# Designing a minibinder for the ribosomal silencing factor RsfS

The starting design is a 72-residue minibinder with a helix near its N-terminus followed by strands, and it has no well-defined position on its target. That target is the ribosomal silencing factor RsfS from an unclassified Candidatus Margulisiibacteriota bacterium. All structures and outcomes here come from computational prediction, and real binding may differ.

Target sequence: MLKTEELIEIITNEAEALKANEIEVYDVSKQSNIVDYFIICSGTSNVHVESIANRISDKLREVHEKVSLDGTKSSKWIVIDVGPVMVHVMGVEERSKYNLEQIWKNSSIIYH

Starting design: SNVRARLMLAAMMLVQNVAEEEGEVEAEIESAEVDEEADRGTLELRVNDVLYRITVEGGELTVEILEDDSAQ

Folding the sequences together gives this model.
């Protein structure tokens, strides 16, 4: 099982490789007992969102991490659960509409 | 088990549903409890003056209102 910092590095590197937009990492360990880190990034189309999410999950499974996914039928919003880290891959329209950062407004941004 | 992912997705959709009806939204997760072995979890989410409980258990998702200060 990888250290949390290594998980974050893998996830952000794969998202960057696929040109995900607005990749942000929040330390939410003081506001949540479900996860320690919240990663948000965006894709420009349903196909792009799906590609980002699949790349991340495939890479994590390659290094033997347990990964659970859930999401909307149209692939406009996919959630990847990697234990201490939860990743939201969203369409740019959904990212703007849902304003997820508001829920975590008291968290620290540790990646931009 | 995808309980944590399902709870978070449901929470974010709930926030958006309220925002569509009320325009302005303040949201906070007040507590969360996950039992991965039992495939069960709960999340308490305050949206404006209403406290909701979202529960995932055995593949079922439920939402209930615990407090509604807007009616006071």
């Amino acid at each position: 099982m990888l250290k949390t910092e290594e998980l974050i590095e893998i996830i952000t590197n794969e998202a960057e490789a696929l040109k995900a937009n607005e990749i942000e990492v929040y330390d939410v360990s003081k506001q949540s007992n479900i996860v320690d880190y919240f990663i948000i990034c965006s894709g420009t189309s349903n196909v792009h969102v799906e590609s980002i999410a699949n790349r991340i999950s495939d890479k994590l499974r390659e290094v033997h991490e347990k990964v659970s996914l859930d999401g909307t039928k149209s692939s406009k919003w996919i959630v990847i659960d990697v234990g201490p880290v939860m990743v939201h891959v969203m369409g740019v329209e959904e990212r703007s509409k849902y304003n997820l950062e508001q829920i975590w407004k008291n968290s620290s941004i540790i990646y931009h | 088990s995808n309980v944590r992912a399902r709870l978070m997705l449901a929470a974010m959709m709930l926030v958006q549903n309220v925002a569509e009806e009320e325009g302005e939204v303040e949201a906070e997760i007040e507590s969360a409890e996950v039992d991965e072995e039992a495939d069960r979890g709960t999340l308490e989410l305050r949206v404006n003056d209403v406290l909701y409980r979202i529960t995932v258990e055995g593949g079922e998702l439920t939402v209930e209102i615990l407090e509604d200060d807007s009616a006071q």

Each variant is built on and compared with the parent sequence, the best design so far. Substitutions are always in the binder, and residues of RsfS are marked as the target's.

1. Q: E20, in the helix, has no reliable partner on the target. I'm tempted to drop E20->Y from the panel. Would that mean missing a better binder? A: No, drop it; predicted binding declines. The variant still has no settled position, so there are no contacts to explain the loss.

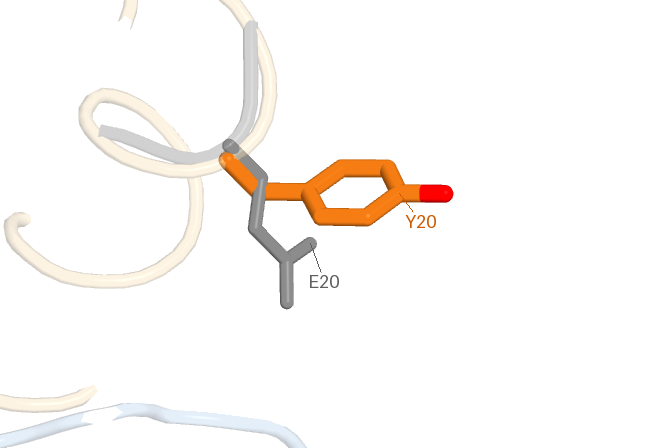
E20->Y with the old binder laid onto the new pose, old side chain gray and new orange; target residues, blue in these close-ups, are too distant to be drawn. Throughout, dashed lines are the polar contacts of just the one model drawn; the text goes by what most predictions agree on, which may be fewer bonds.

2. Q: M8, also in the helix, likewise has no dependable contacts. After M8->L, is the binder expected to bind more or less avidly? A: Less avidly, the prediction suggests. Leucine keeps the position hydrophobic but adds a branch. The binder's placement remains uncertain, so the cause is unclear.

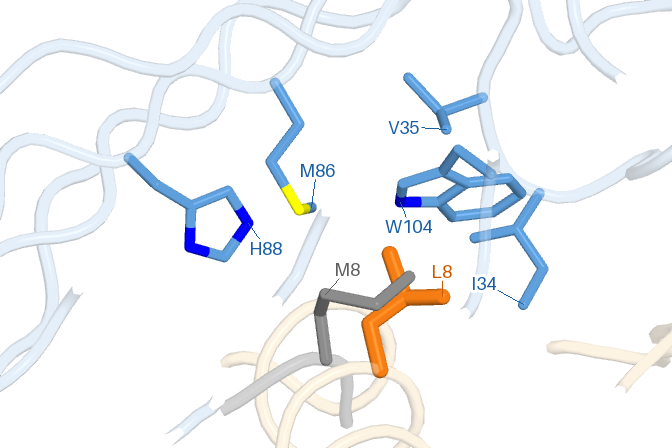
M8->L with target residues I34, V35, M86, H88 and W104.

3. Q: A5, near the start of the helix, has no established contact. True or false: relative to the parent sequence, A5->L would favor binding. A: True, by prediction. The binder now takes a defined position, with L5 against the target's V79. A larger nonpolar side chain probably gives the helix a foothold on the target's sheet. L5 joins the parent sequence.

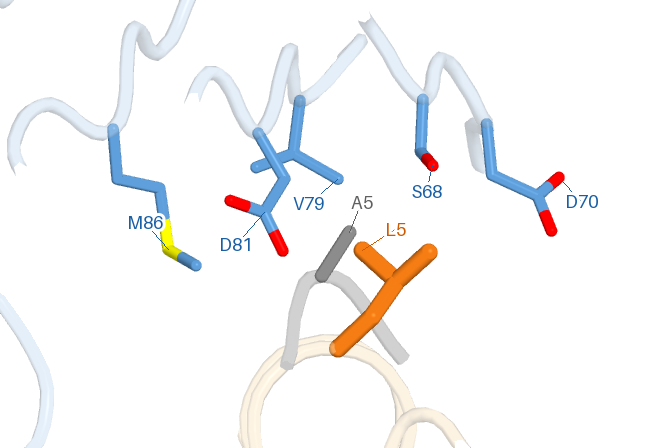
A5->L with target residues S68, D70, V79, D81 and M86.

4. Q: Loop residue E26 touches the target's N99. In the first strand, I29 rests on the target's F38 and W104 and pairs backbones with its I103 and K105, while A32 meets its I34 and W104. Is E26->L + I29->F + A32->T expected to keep, gain or lose binding? A: Likely to lose it. The defined placement disappears. Larger side chains may crowd the strand near the target's W104, but no single substitution can be blamed.

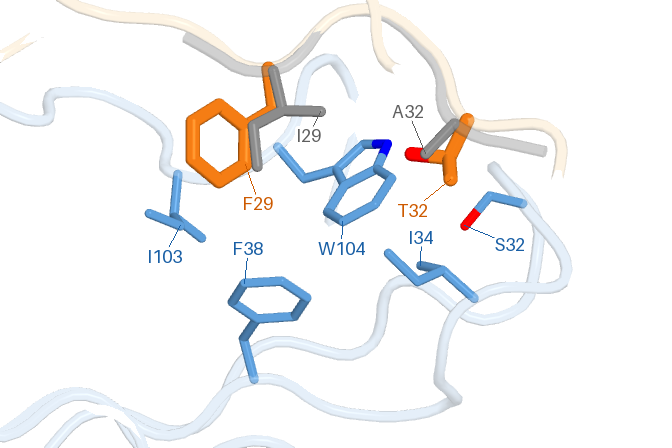
I29->F + A32->T laid onto the earlier design's pose, with target residues S32, I34, F38, I103 and W104.

5. Q: Helix residue M12 lies on the target's W77 and V79. Loop residue V25 pairs backbones with the target's K97 and touches its Y98, and strand residue E30 leans on its K105. Give me a call on M12->F + V25->R + E30->P: keep, cut, or indifferent? A: Cut; predicted binding worsens sharply, and the binder loses its position. A rigid ring, a new charge and a strand proline lacking a backbone NH could each contribute, and this variant cannot separate them.

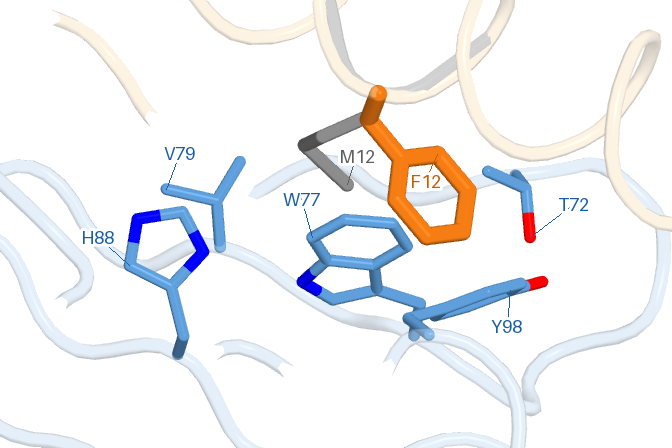
M12->F laid onto the earlier design's pose, with target residues T72, W77, V79, H88 and Y98.

6. Q: Helix residue Q16 hydrogen-bonds to the target's T72 and Y98 and sits against those residues and its W77. Would leaving Q16->D off the panel mean missing a better binder? A: No, drop it; modelled binding declines, and the placement becomes uncertain. Aspartate is shorter and cannot donate side-chain hydrogen bonds, so it probably fails to reproduce what glutamine does in this pose.

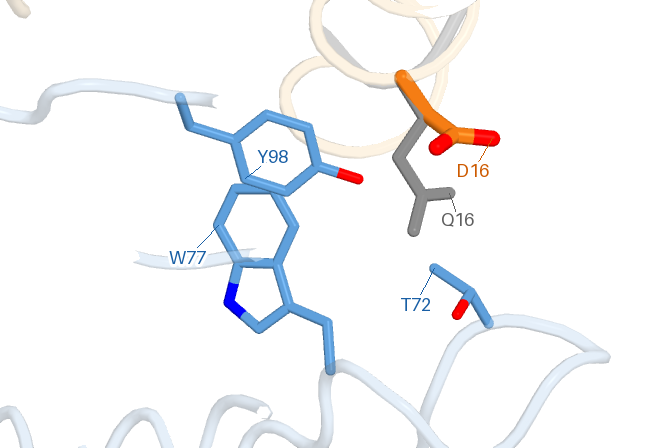
Q16->D laid onto the earlier design's pose, with target residues T72, W77 and Y98.

7. Q: L5 touches the target's V79. I29 lies on the target's F38 and W104 and pairs with its I103 and K105, and E30 also meets that K105. After L5->P + I29->L + E30->L, is binding more or less avid? A: Much more avid, the prediction says, and the binder shifts. P5 nestles among the target's S68, L69, D70, V79 and D81. L29 now pairs backbones with the target's Q31 and N33 and contacts its S32, I34 and W104, while L30's backbone bonds to its N33. Along the helix, R6, M8 and L9 gain the target's D70, V79 and W77 respectively; R4 loses contact with the target's I34 and G83, and M8 with its H88. The helix and strand seem to fit better together, though credit cannot be divided. All three substitutions enter the parent sequence.

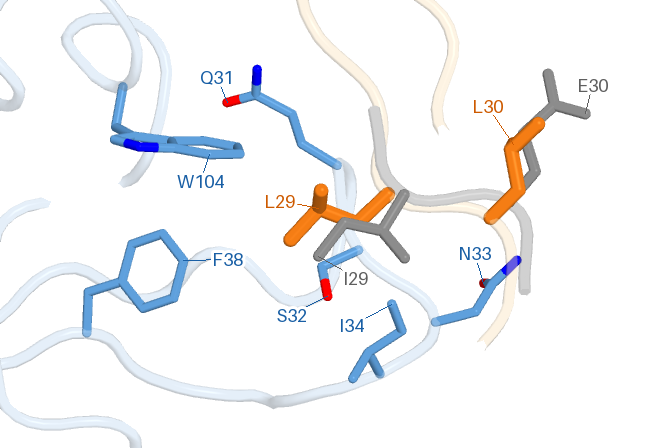
I29->L + E30->L with the old binder laid onto the new pose, and target residues Q31, S32, N33, I34, F38 and W104.

8. Q: A27, in the first strand, hydrogen-bonds through its backbone to the target's Q31. True or false: A27->R would favor binding. A: False; it is predicted to disfavor binding strongly, leaving no settled placement. Arginine could in principle make the same backbone bond, so its bulk or charge is the likelier problem.

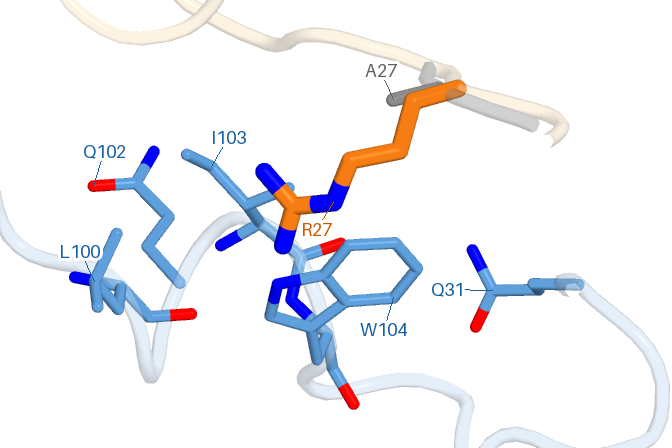
A27->R laid onto the earlier design's pose, with target residues Q31, L100, Q102, I103 and W104.

9. Q: Helix residue L9 touches the target's G71, W77 and V79. I would be grateful to learn whether L9->K is expected to keep, gain or lose binding. A: Likely to gain. K9 forms a salt bridge with the target's D70 and a hydrogen bond to its W77 backbone, while still lying along W77 and V79. Lysine seems to suit this mixed patch, with a nonpolar stem for the hydrophobic surface and a charged tip for the acid. M8 trades the target's V79 for its V35, and Q16 and A27 lose hydrogen bonds to the target's K97 and Q31 respectively. K9 is carried forward.

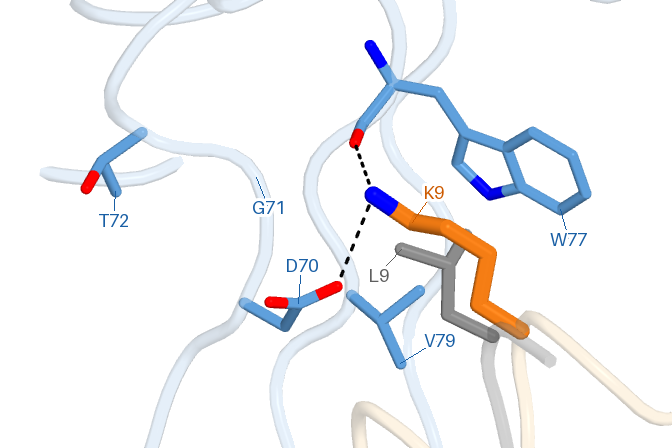
L9->K with target residues D70, G71, T72, W77 and V79.

10. Q: Helix residue V15 touches the target's I103. Give me a call on V15->T: keep, cut, or indifferent? A: Indifferent; computed binding is flat. Threonine has nearly the same shape and keeps the contact, so a hydroxyl appears tolerable here. The parent sequence retains valine.

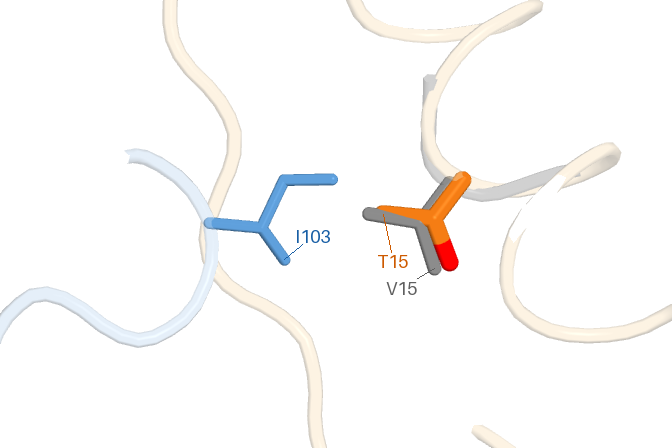
V15->T with target residue I103.

11. Q: Loop residue E24 forms a salt bridge with the target's K105. If I drop E24->Q, do I miss a better binder? A: No, it is predicted to bind about the same. Q24 makes no lasting contact, which suggests the bridge contributes little, as is common for charge pairs exposed to water. E24 stays.

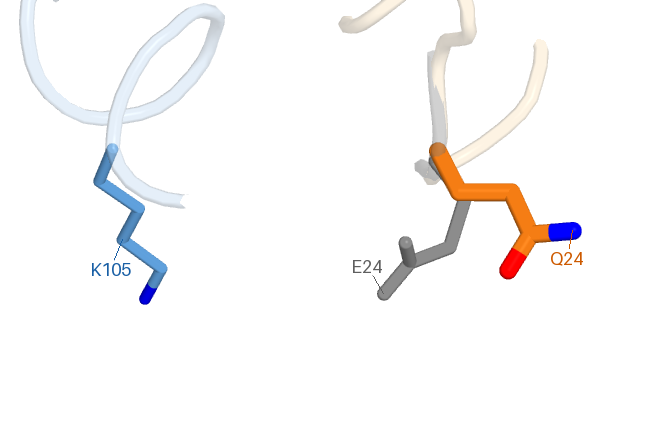
E24->Q with target residue K105.

12. Q: P5 sits among the target's S68, L69, D70, V79 and D81. After P5->I, does the binder hold on more or less avidly? A: Less avidly, in the prediction. I5 touches the same residues, but its neighbors change. S1 gains backbone hydrogen bonds to the target's S68 and D81, while N2 loses its bond to the target's L69, and R4 and R6 lose close contact with the target's D81 and D70 respectively. Proline's compact, rigid ring may position the start of the helix better.

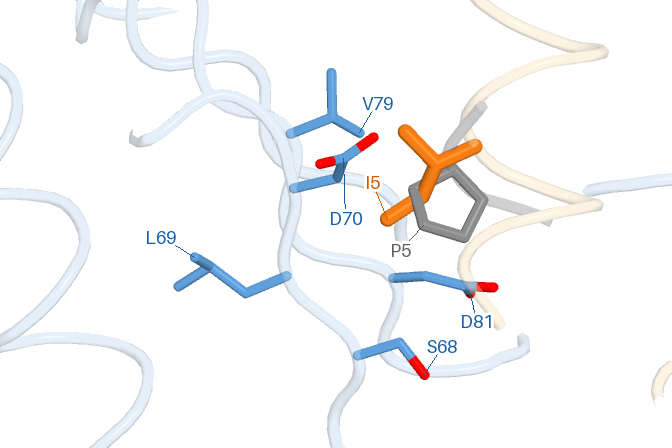
P5->I with target residues S68, L69, D70, V79 and D81.

13. Q: M8 lies against the target's V35, F38 and M86. L29 pairs with the target's Q31 and N33 and touches its S32, I34 and W104, and A32 meets that I34. True or false: M8->Q + L29->S + A32->V would favor binding. A: False; modelled binding falls steeply. Q8 loses the target's V35. S29 hydrogen-bonds to the target's Q31 and N33 but gives up leucine's side-chain contacts, while V32 still reaches its I34. P5 also slips off the target's S68 and L69. Lost hydrophobic burial is a plausible cause, though no substitution is tested alone.

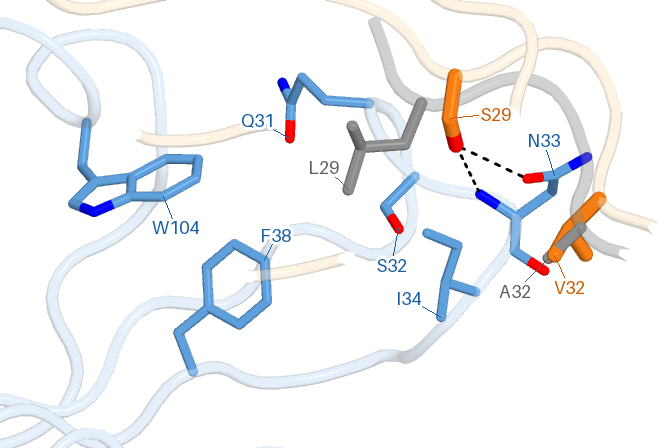
L29->S + A32->V with target residues Q31, S32, N33, I34, F38 and W104.

14. Q: In the current parent sequence, Q16 touches only the target's Y98. Is Q16->D now expected to keep, gain or lose binding? A: Likely to keep it. D16 still touches the target's Y98. Unlike in variant 6, glutamine has no hydrogen bonds to the target to give up, which may explain why the same substitution now costs nothing apparent. Q16 stays.

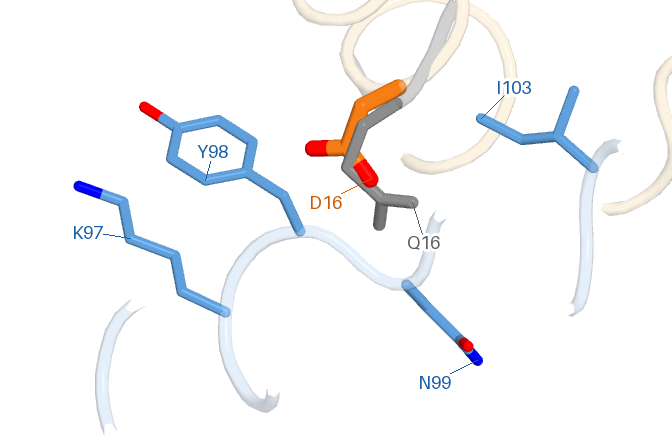
Q16->D with target residues K97, Y98, N99 and I103.

15. Q: Helix residue M13 rests on the target's W77 and Y98. What is the call on M13->H: keep, cut, or indifferent? A: Cut; predicted binding worsens. H13 keeps both contacts and adds a hydrogen bond to the target's Y98, and A27 regains its bond to the target's Q31. The contacts alone do not explain the loss; flexible, nonpolar methionine may simply fit these aromatic rings better.

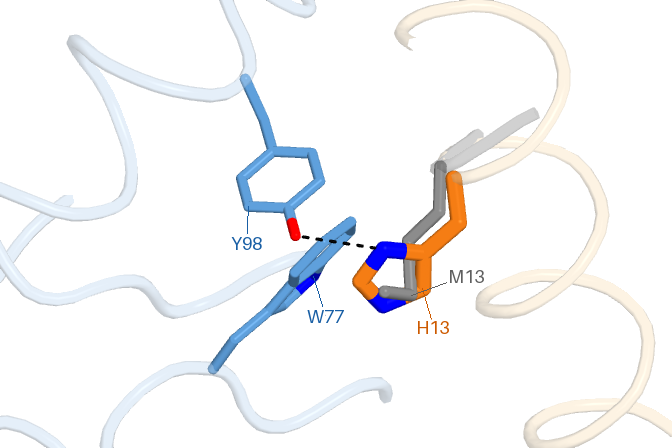
M13->H with target residues W77 and Y98.

16. Q: Strand residue L30 hydrogen-bonds through its backbone to the target's N33. Would dropping L30->V mean missing a better binder? A: No, it is expected to bind about the same. V30 keeps the bond, which needs no particular contact from the side chain. L30 stays.

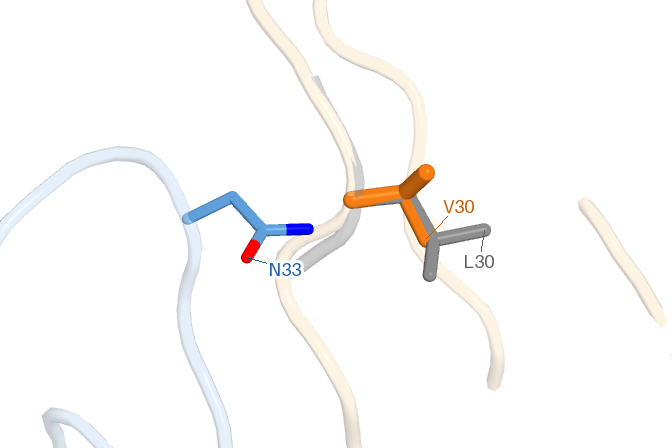
L30->V with target residue N33.

The best design is variant 9, which differs from the start by A5->P + L9->K + I29->L + E30->L. It has a confidently modelled interface and far better predicted binding than the starting design.

Final design: SNVRPRLMKAAMMLVQNVAEEEGEVEAELLSAEVDEEADRGTLELRVNDVLYRITVEGGELTVEILEDDSAQ

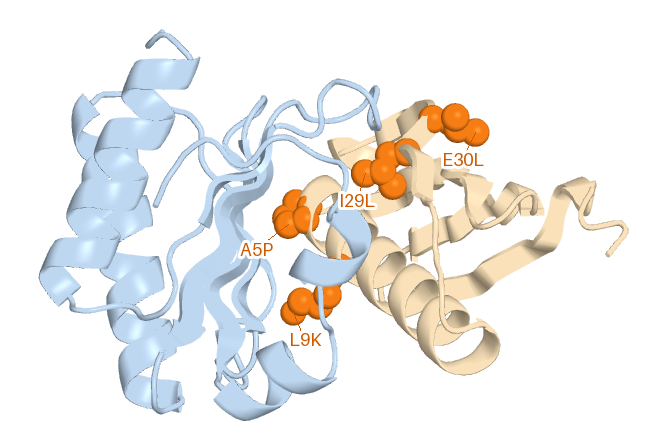
The final complex, with the target pale blue, the binder pale orange and side chains that differ from the start as orange spheres.

So what does RsfS want from a binder? The predictions favor a helix laid across its sheet. At binder position 5, proline does better than isoleucine, and at position 9, lysine does better than leucine, reaching the target's D70 while covering its W77 and V79. R4 adds a salt bridge to the target's D81. M8, M12 and M13 supply flexible nonpolar side chains for the surface formed by the target's V35, F38, W77, M86, Y98, L100 and W104, although the preference at position 12 is never tested alone.

The predictions also favor a binder strand paired with the target's Q31 to N33 loop, with leucine at position 29 against the target's I34 and W104, and alanine kept at 27. In the final pose, threonine at 15, aspartate at 16, glutamine at 24 and valine at 30 are each tolerated. The models argue against arginine at 27, histidine at 13 and the combination that makes positions 8 and 29 polar. Extra hydrogen bonds do not rescue those last two variants, which suggests preserving the nonpolar fit first and adding charge where a partner is within reach.